Client: This site on a phage tail assembly protein from Selenomonadaceae mixes greasy methionine, leucine and phenylalanine side chains with charged groups and exposed loop backbone. How can a nanobody cover the oily parts while satisfying the polar ones?

The target is: MKKETVFETADGKKLHLSLNIRDMMAIERDIDCSLFAVMTDVGMGYMRSMTVKFTASVLRHAMPKGTTEEDAEKLIEEHCHAGGTLDGLNTVVLNTLFATGMFTPGKVEEAAEEK

The starting nanobody is: QVQLQESGGGLVQAGGSLRLSCAASGNLSSFSFVGWYRQAPGKEREFVAGIFEEYTFYADSVKGRFTISRDNAKNTVYLQMNSLKPEDTAVYYCAARRSLSGPLYWGQGTQVTVSS

In silico complex, binder last:
Amino acid sequence: MKKETVFETADGKKLHLSLNIRDMMAIERDIDCSLFAVMTDVGMGYMRSMTVKFTASVLRHAMPKGTTEEDAEKLIEEHCHAGGTLDGLNTVVLNTLFATGMFTPGKVEEAAEEK
Amino acid sequence: QVQLQESGGGLVQAGGSLRLSCAASGNLSSFSFVGWYRQAPGKEREFVAGIFEEYTFYADSVKGRFTISRDNAKNTVYLQMNSLKPEDTAVYYCAARRSLSGPLYWGQGTQVTVSS
């Protein structure tokens, strides 16, 4: 279930992000909340769980082993100071979570032409 | 500012099908989320189906019967509703969000009535 997403931050860092089950368990411990609950809210169009703590935790655990909480916080800071947005980071974070396949959403298809 | 206009509602017998359309102002591919919600008389508005990026989501009550899709060239999102039940009777609303931190914008709604 390991799938990688690649993202270039506004300050030019290229990130290779992937999550396994151990990583997801660690995220849940960090945020003290179910990832199923977060992803259900997102799928329903609700964004109340998109805290900076959530973003930092996913980034930390999606990056290579040895990445610290402080490393992830600094990454967010430097991205935003260079003109990036939290919305852009959160989109990558959510896509990295969906890429695990554990939340099993369908894939959008181009609509068939209506007669 | 986002403007959304639903169409395609109407009266249909149980077991029938309808296809709803939602035309969006601006570039649909730039929205982080688009979706359908419904509100039956005396009930709270509830989620039906949505698209976040390339992923689709469905309420349990409509899985397998409803399909959400989009046509970015026409700035339109669709809801194909099959095997309709009287319980599907509601006003259906299209909603969209440009960014994760932004508000949901709502259409004015289209009535769907399913007779038994």

Consultant: Every structure and outcome here is a computed prediction, with no binding measured. Numbering runs sequentially along each chain, not by an antibody scheme. Mutations are always in the binder, and each variant is compared with the incumbent, the best design so far.

Client: Take E53N+R97K+L104Q. In CDR2, E53 rests on target T91. In CDR3, R97 hydrogen-bonds to the backbone of target G45 and lies against target M47, while L104 grazes G45.

Consultant: The combination is predicted to impair binding. No reliable pose emerges, so the cause is unclear, though lysine may not reproduce arginine's reach and bonding geometry.

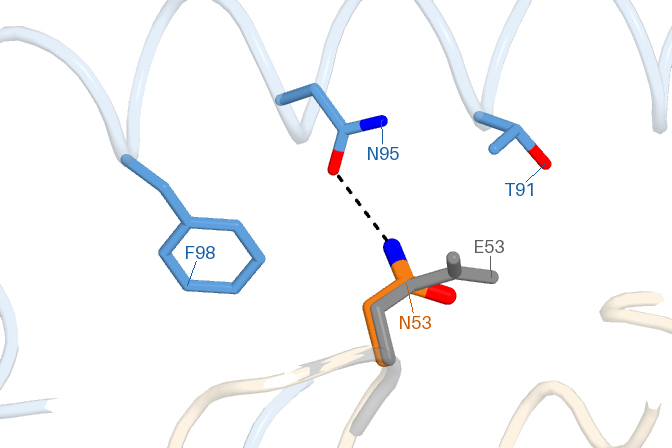
E53N beside target T91, N95 and F98, with the old side chain gray, the new one orange and target residues blue. These views use one predicted model apiece and draw its polar contacts as dashes; some don't hold up in repeat predictions, and the text doesn't count them.

Client: What about F33H+E53S? F33, in CDR1, covers target M44 and G45, and E53 meets target T91.

Consultant: This pair is predicted to be tolerated, with no clear gain. H33 keeps only G45, and S53 just brushes target N95 and V108. The lost contacts seem dispensable here, and the incumbent stays.

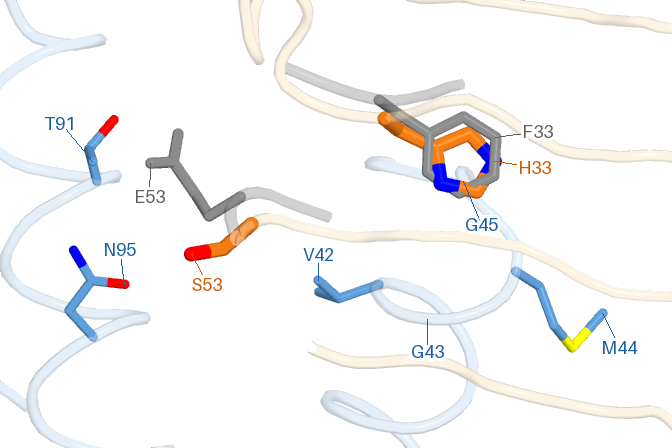
F33H+E53S with target M44, G45, T91 and N95.

Client: And Y55F+F57R+P103D? In CDR2, Y55 touches target F98 and K107, and F57 touches target G43, F98 and P105. P103, in CDR3, has no lasting contact.

Consultant: Predicted affinity decreases, and the binder's placement becomes uncertain. A charged arginine may suit that nonpolar patch poorly, but the three effects cannot be separated.

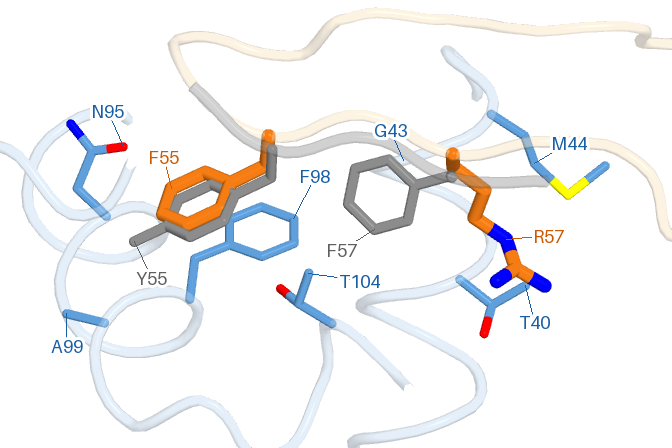
Y55F+F57R near target G43, F98 and T104.

Client: How does F33T+R97S+S101Y fare? F33 and R97 engage the target around G45, and S101, in CDR3, hydrogen-bonds to target D87.

Consultant: It is predicted to be severely damaging, with no dependable pose. Shrinking two large residues while putting a bulky ring beside D87 plausibly disturbs both patches.

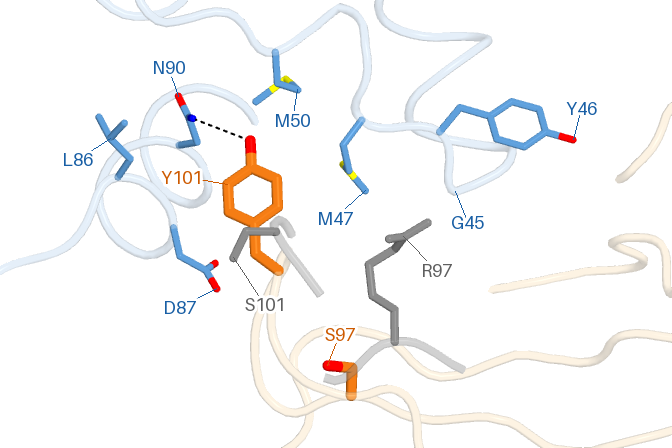
S101Y+R97S near target G45, M47 and D87.

Client: Consider S99N. This CDR3 serine also hydrogen-bonds to target D87.

Consultant: The change is predicted to be harmless but brings no advantage, so it is not kept. N99 hardly reaches D87, suggesting that this particular bond contributes little.

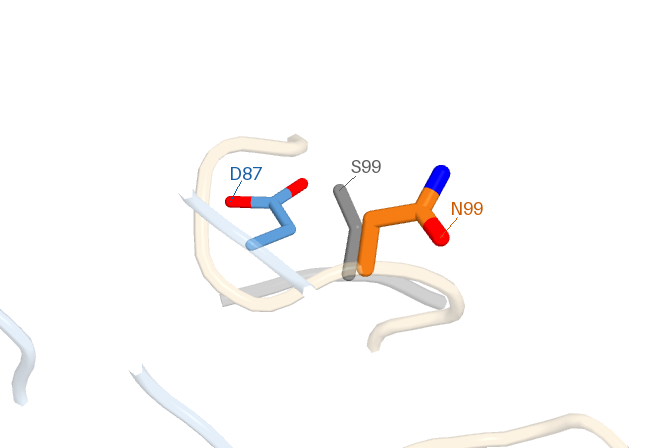
S99N beside target D87.

Client: What of F33V+F52I+F57T? F52, in CDR2, nestles against target V42, L94 and F98. F33 covers target M44, and F57 shares F98.

Consultant: Predicted affinity decreases sharply, and no pose can be trusted. Replacing three rings with smaller, branched side chains probably sacrifices too much nonpolar surface.

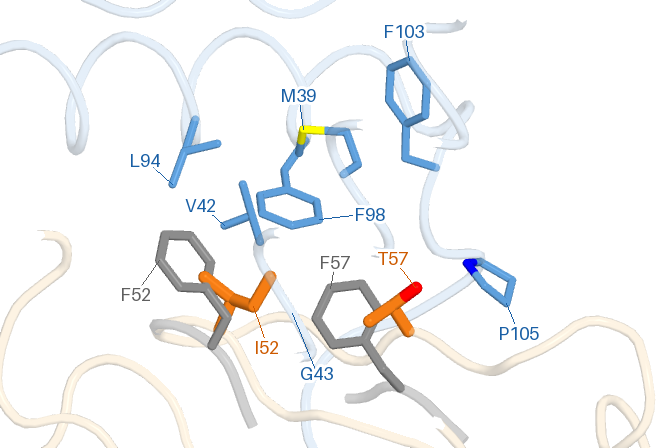
F52I+F57T near target V42, L94, F98 and P105.

Client: Take Y55F+T56G+L104I. Y55 touches target F98 and K107, and L104 skims target G45. T56, in CDR2, pairs backbones with target G106 and contacts V108.

Consultant: This variant is predicted to be very harmful and has no settled pose. Glycine can still form backbone bonds, but its flexibility may loosen the pairing.

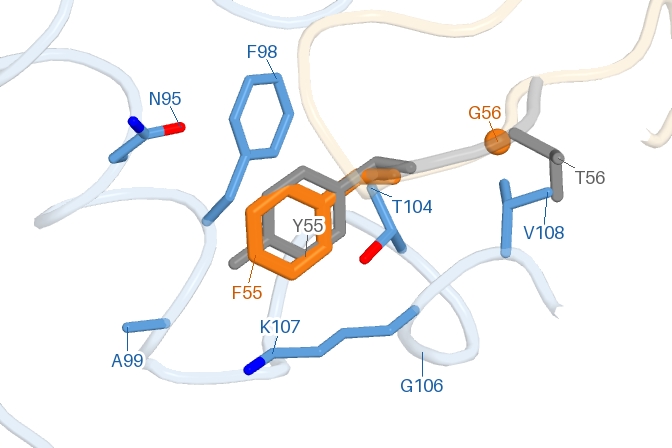
Y55F+T56G near target F98, G106, K107 and V108.

Client: How about F33Y+L100N? F33 covers target M44 and G45, and L100, in CDR3, leans on target M47, N90 and L94.

Consultant: The pair is predicted to improve binding and becomes the incumbent. Y33 keeps the same partners. N100 gives up L94 but hydrogen-bonds to target D87 and T91, while binder S101 loses a bond to D87. An amide, which both donates and accepts hydrogen bonds, may suit this polar spot better than leucine, though neither mutation is isolated.

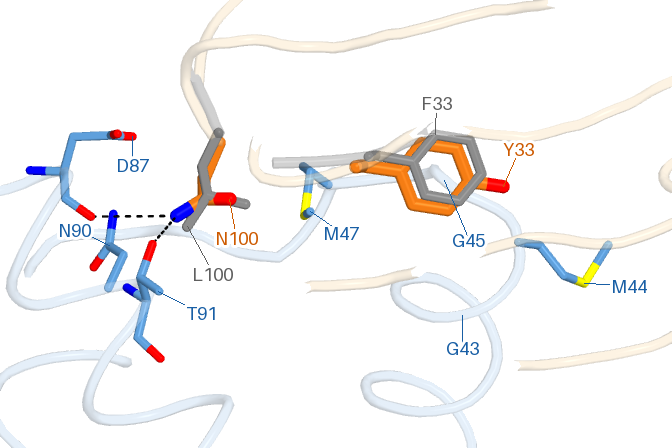
L100N+F33Y with target M44, G45, M47, D87 and T91.

Client: What does F57L do alone? The ring spans target G43, F98 and P105.

Consultant: It is predicted to be damaging. L57 retains only G43, the pose shifts, and binder E54 and T56 lose their backbone bonds to target V108 and G106. In this background, the ring apparently helps hold CDR2 against the target loop.

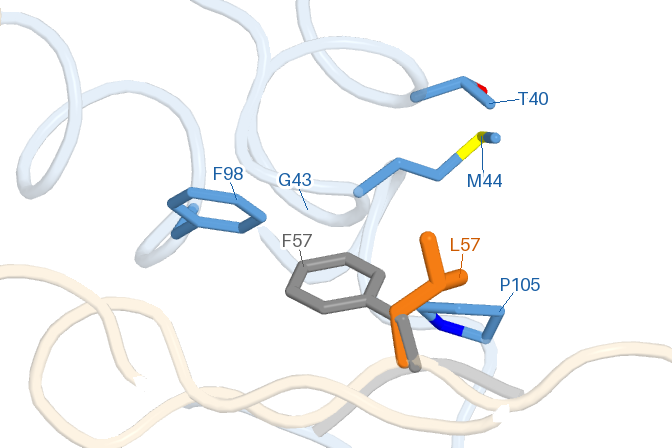
F57L with target G43, F98 and P105.

Client: And E53G+Y55F+F57R? E53 now contacts target T91 and N95, Y55 contacts target F98, P105 and K107, and F57 still spans G43, F98 and P105.

Consultant: These are predicted to impair binding greatly. G53 has no stable partner, F55 meets target F98 and T104, and R57 keeps just G43. Binder T56 again loses its backbone bond, so CDR2 seems less well anchored.

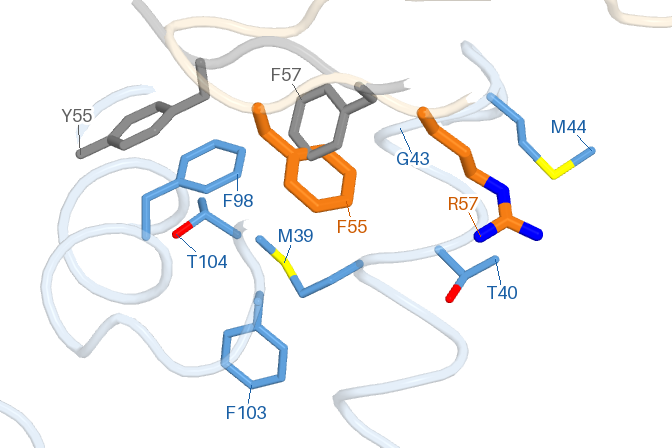
Y55F+F57R with target G43, F98 and T104.

Client: What happens with Y55W+F57Y? Both existing rings lie on target F98 and P105.

Consultant: Predicted affinity decreases. W55 spreads over target F98, A99, T104 and K107, while Y57 meets target T40 and G43. Neither keeps P105, and Y57 leaves F98, so the larger rings may simply fit less well.

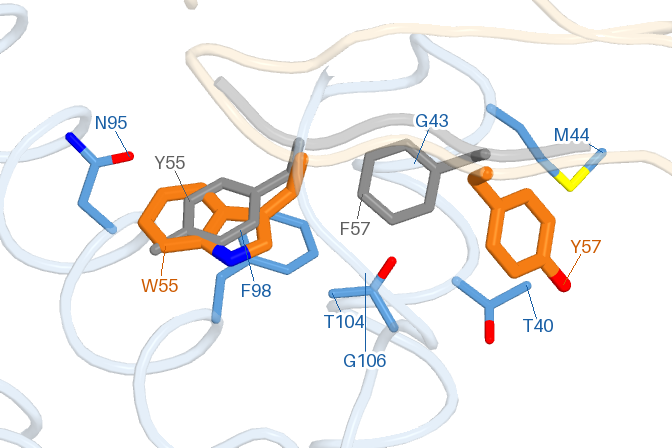
Y55W+F57Y with target T40, G43, F98 and T104.

Client: Consider F52L. F52 currently reaches target V42, M47, L94 and F98.

Consultant: That single mutation is predicted to be highly damaging. L52 holds V42 and F98 but loses M47 and L94, and binder N100 drops a bond to target D87. Being nonpolar appears insufficient: this hollow probably needs the ring's breadth.

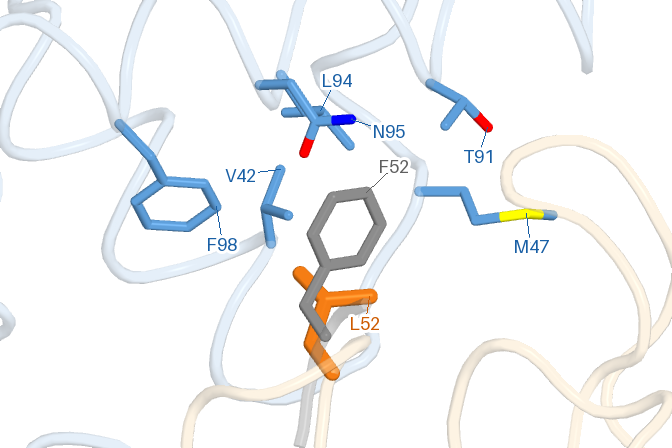
F52L with target V42, M47, L94 and F98.

Client: How does Y33F+F57L+L104Q do? Y33 covers target M44 and G45, F57 spans target G43, F98 and P105, and L104 grazes G45.

Consultant: It is predicted to be advantageous, and all three carry forward. F33 moves onto target V42 and G43, L57 also meets V42, and Q104 makes no steady contact. The binder's framework Y37 switches its hydrogen bond from the backbone of target M44 to that of G43. Since F57L alone is predicted to be harmful, its effect seems to depend on its companions, perhaps through this repacking.

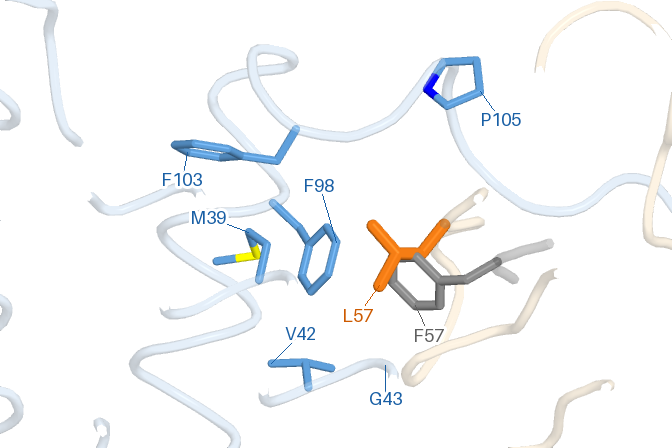
F57L with target V42, G43, F98 and P105.

Client: What about F33M+E53L+Y55R? F33 sits on target V42 and G43, E53 on target T91 and N95, and Y55 on target F98, A99, T104 and K107.

Consultant: Predicted affinity decreases steeply, leaving no credible pose. Arginine near the positive K107, or leucine against polar residues, could be responsible.

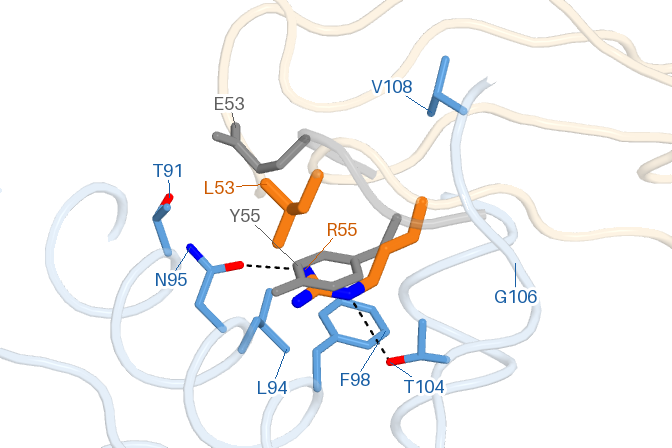
Y55R+E53L near target T91, N95, F98 and T104.

Client: Take E54Q. E54, in CDR2, forms a salt bridge with target K107 and pairs backbones with V108.

Consultant: It is predicted to be very harmful, and the model cannot place the binder confidently. Glutamine is nearly the same size but neutral, which points to the salt bridge as an important anchor.

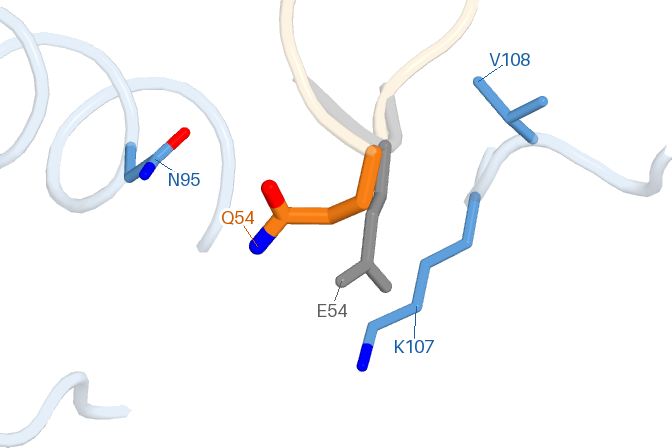
E54Q beside target K107 and V108.

Client: And E54D+Y55F+N100G? E54 bridges to target K107, Y55 lies on the patch around target F98, and N100 bonds to target D87 and T91.

Consultant: Together they are predicted to impair binding severely, with no convincing pose. Aspartate keeps the charge but may be too short, and glycine removes the bonding amide. No single culprit is established.

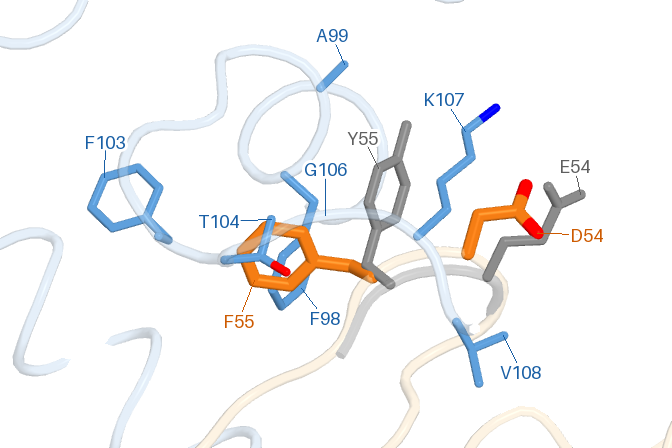
Y55F+E54D, laid onto the earlier design's pose, near target F98, K107 and V108.

Client: What of L57N+S101A+G102A? L57 touches target V42. S101 bonds to target D87 through backbone and side chain, and neighboring G102 brushes D87.

Consultant: Predicted affinity decreases markedly. N57 meets target G43 instead, A101 keeps only the backbone bond, and A102 has no regular partner. Binder F33 and Y37 slip back toward target M44. Losing both the V42 packing and the serine hydroxyl may account for it.

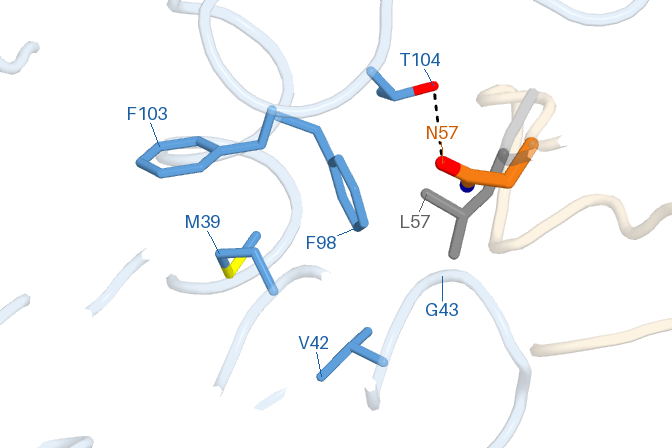
L57N with target V42, G43 and F98.

Client: How about S32L? This CDR1 serine has no consistent target contact.

Consultant: It is predicted to be helpful and joins the incumbent. L32 rests on target T91, while binder E53 leaves T91 and hydrogen-bonds to target N95. Leucine probably adds packing against threonine's methyl group that serine is too small to supply.

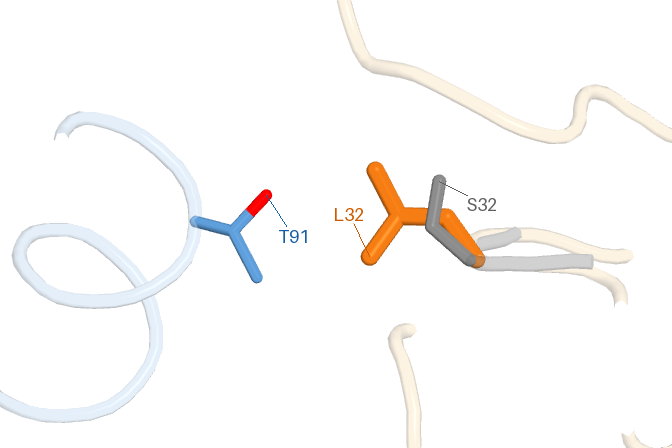
S32L beside target T91.

Client: And E54R+Y55K+G102R? E54 pairs with target K107, Y55 touches target F98, A99 and K107, and G102 skims target D87.

Consultant: The variant is predicted to be strongly damaging, and its pose is unresolved. Two positive side chains beside K107 would likely replace attraction with repulsion.

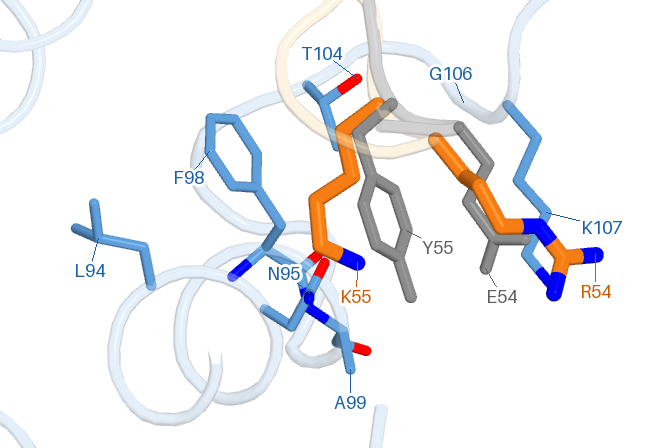
Y55K+E54R, laid onto the earlier design's pose, near target F98, A99 and K107.

Client: Which design comes out best?

Consultant: The one carrying S32L+F57L+L100N+L104Q, with position 33 back to phenylalanine. It has a confidently modelled interface and is predicted to bind far better than the start.

Its sequence is: QVQLQESGGGLVQAGGSLRLSCAASGNLSSFLFVGWYRQAPGKEREFVAGIFEEYTLYADSVKGRFTISRDNAKNTVYLQMNSLKPEDTAVYYCAARRSNSGPQYWGQGTQVTVSS

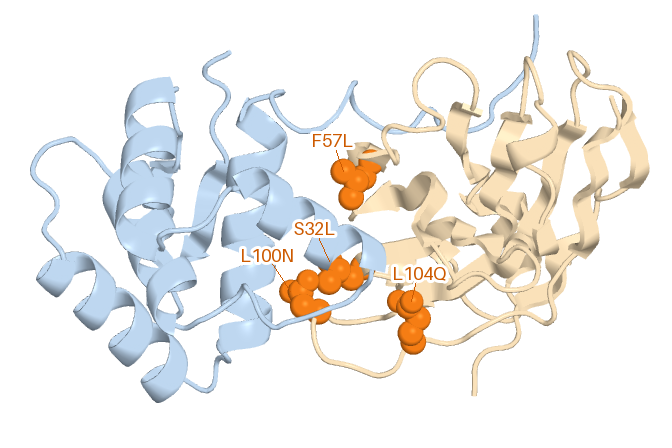
The final complex, with the target pale blue, the binder pale orange and side chains differing from the start as orange spheres.

Client: So what does this target want from a binder?

Consultant: The predictions favor a broad aromatic ring at binder position 52, against target L94 and F98, and glutamate at 54, facing target K107. Single mutations support both most directly, as they do leucine at 32 against target T91.

Evidence from combined mutations also favors tyrosine at 55 on target F98, threonine at 56 along the target's G106 loop, and the hydrogen-bonding N100 and S101 at target D87. Binder F33 and L57 cover target V42, and binder R97 bonds to its backbone, though leucine at 57 is favored only in context.

Avoid shrinking 52, removing the negative charge at 54, or crowding target K107 with positive residues. Be wary of polar residues at 57, and do not assume that larger rings at 55 and 57 will improve predicted affinity.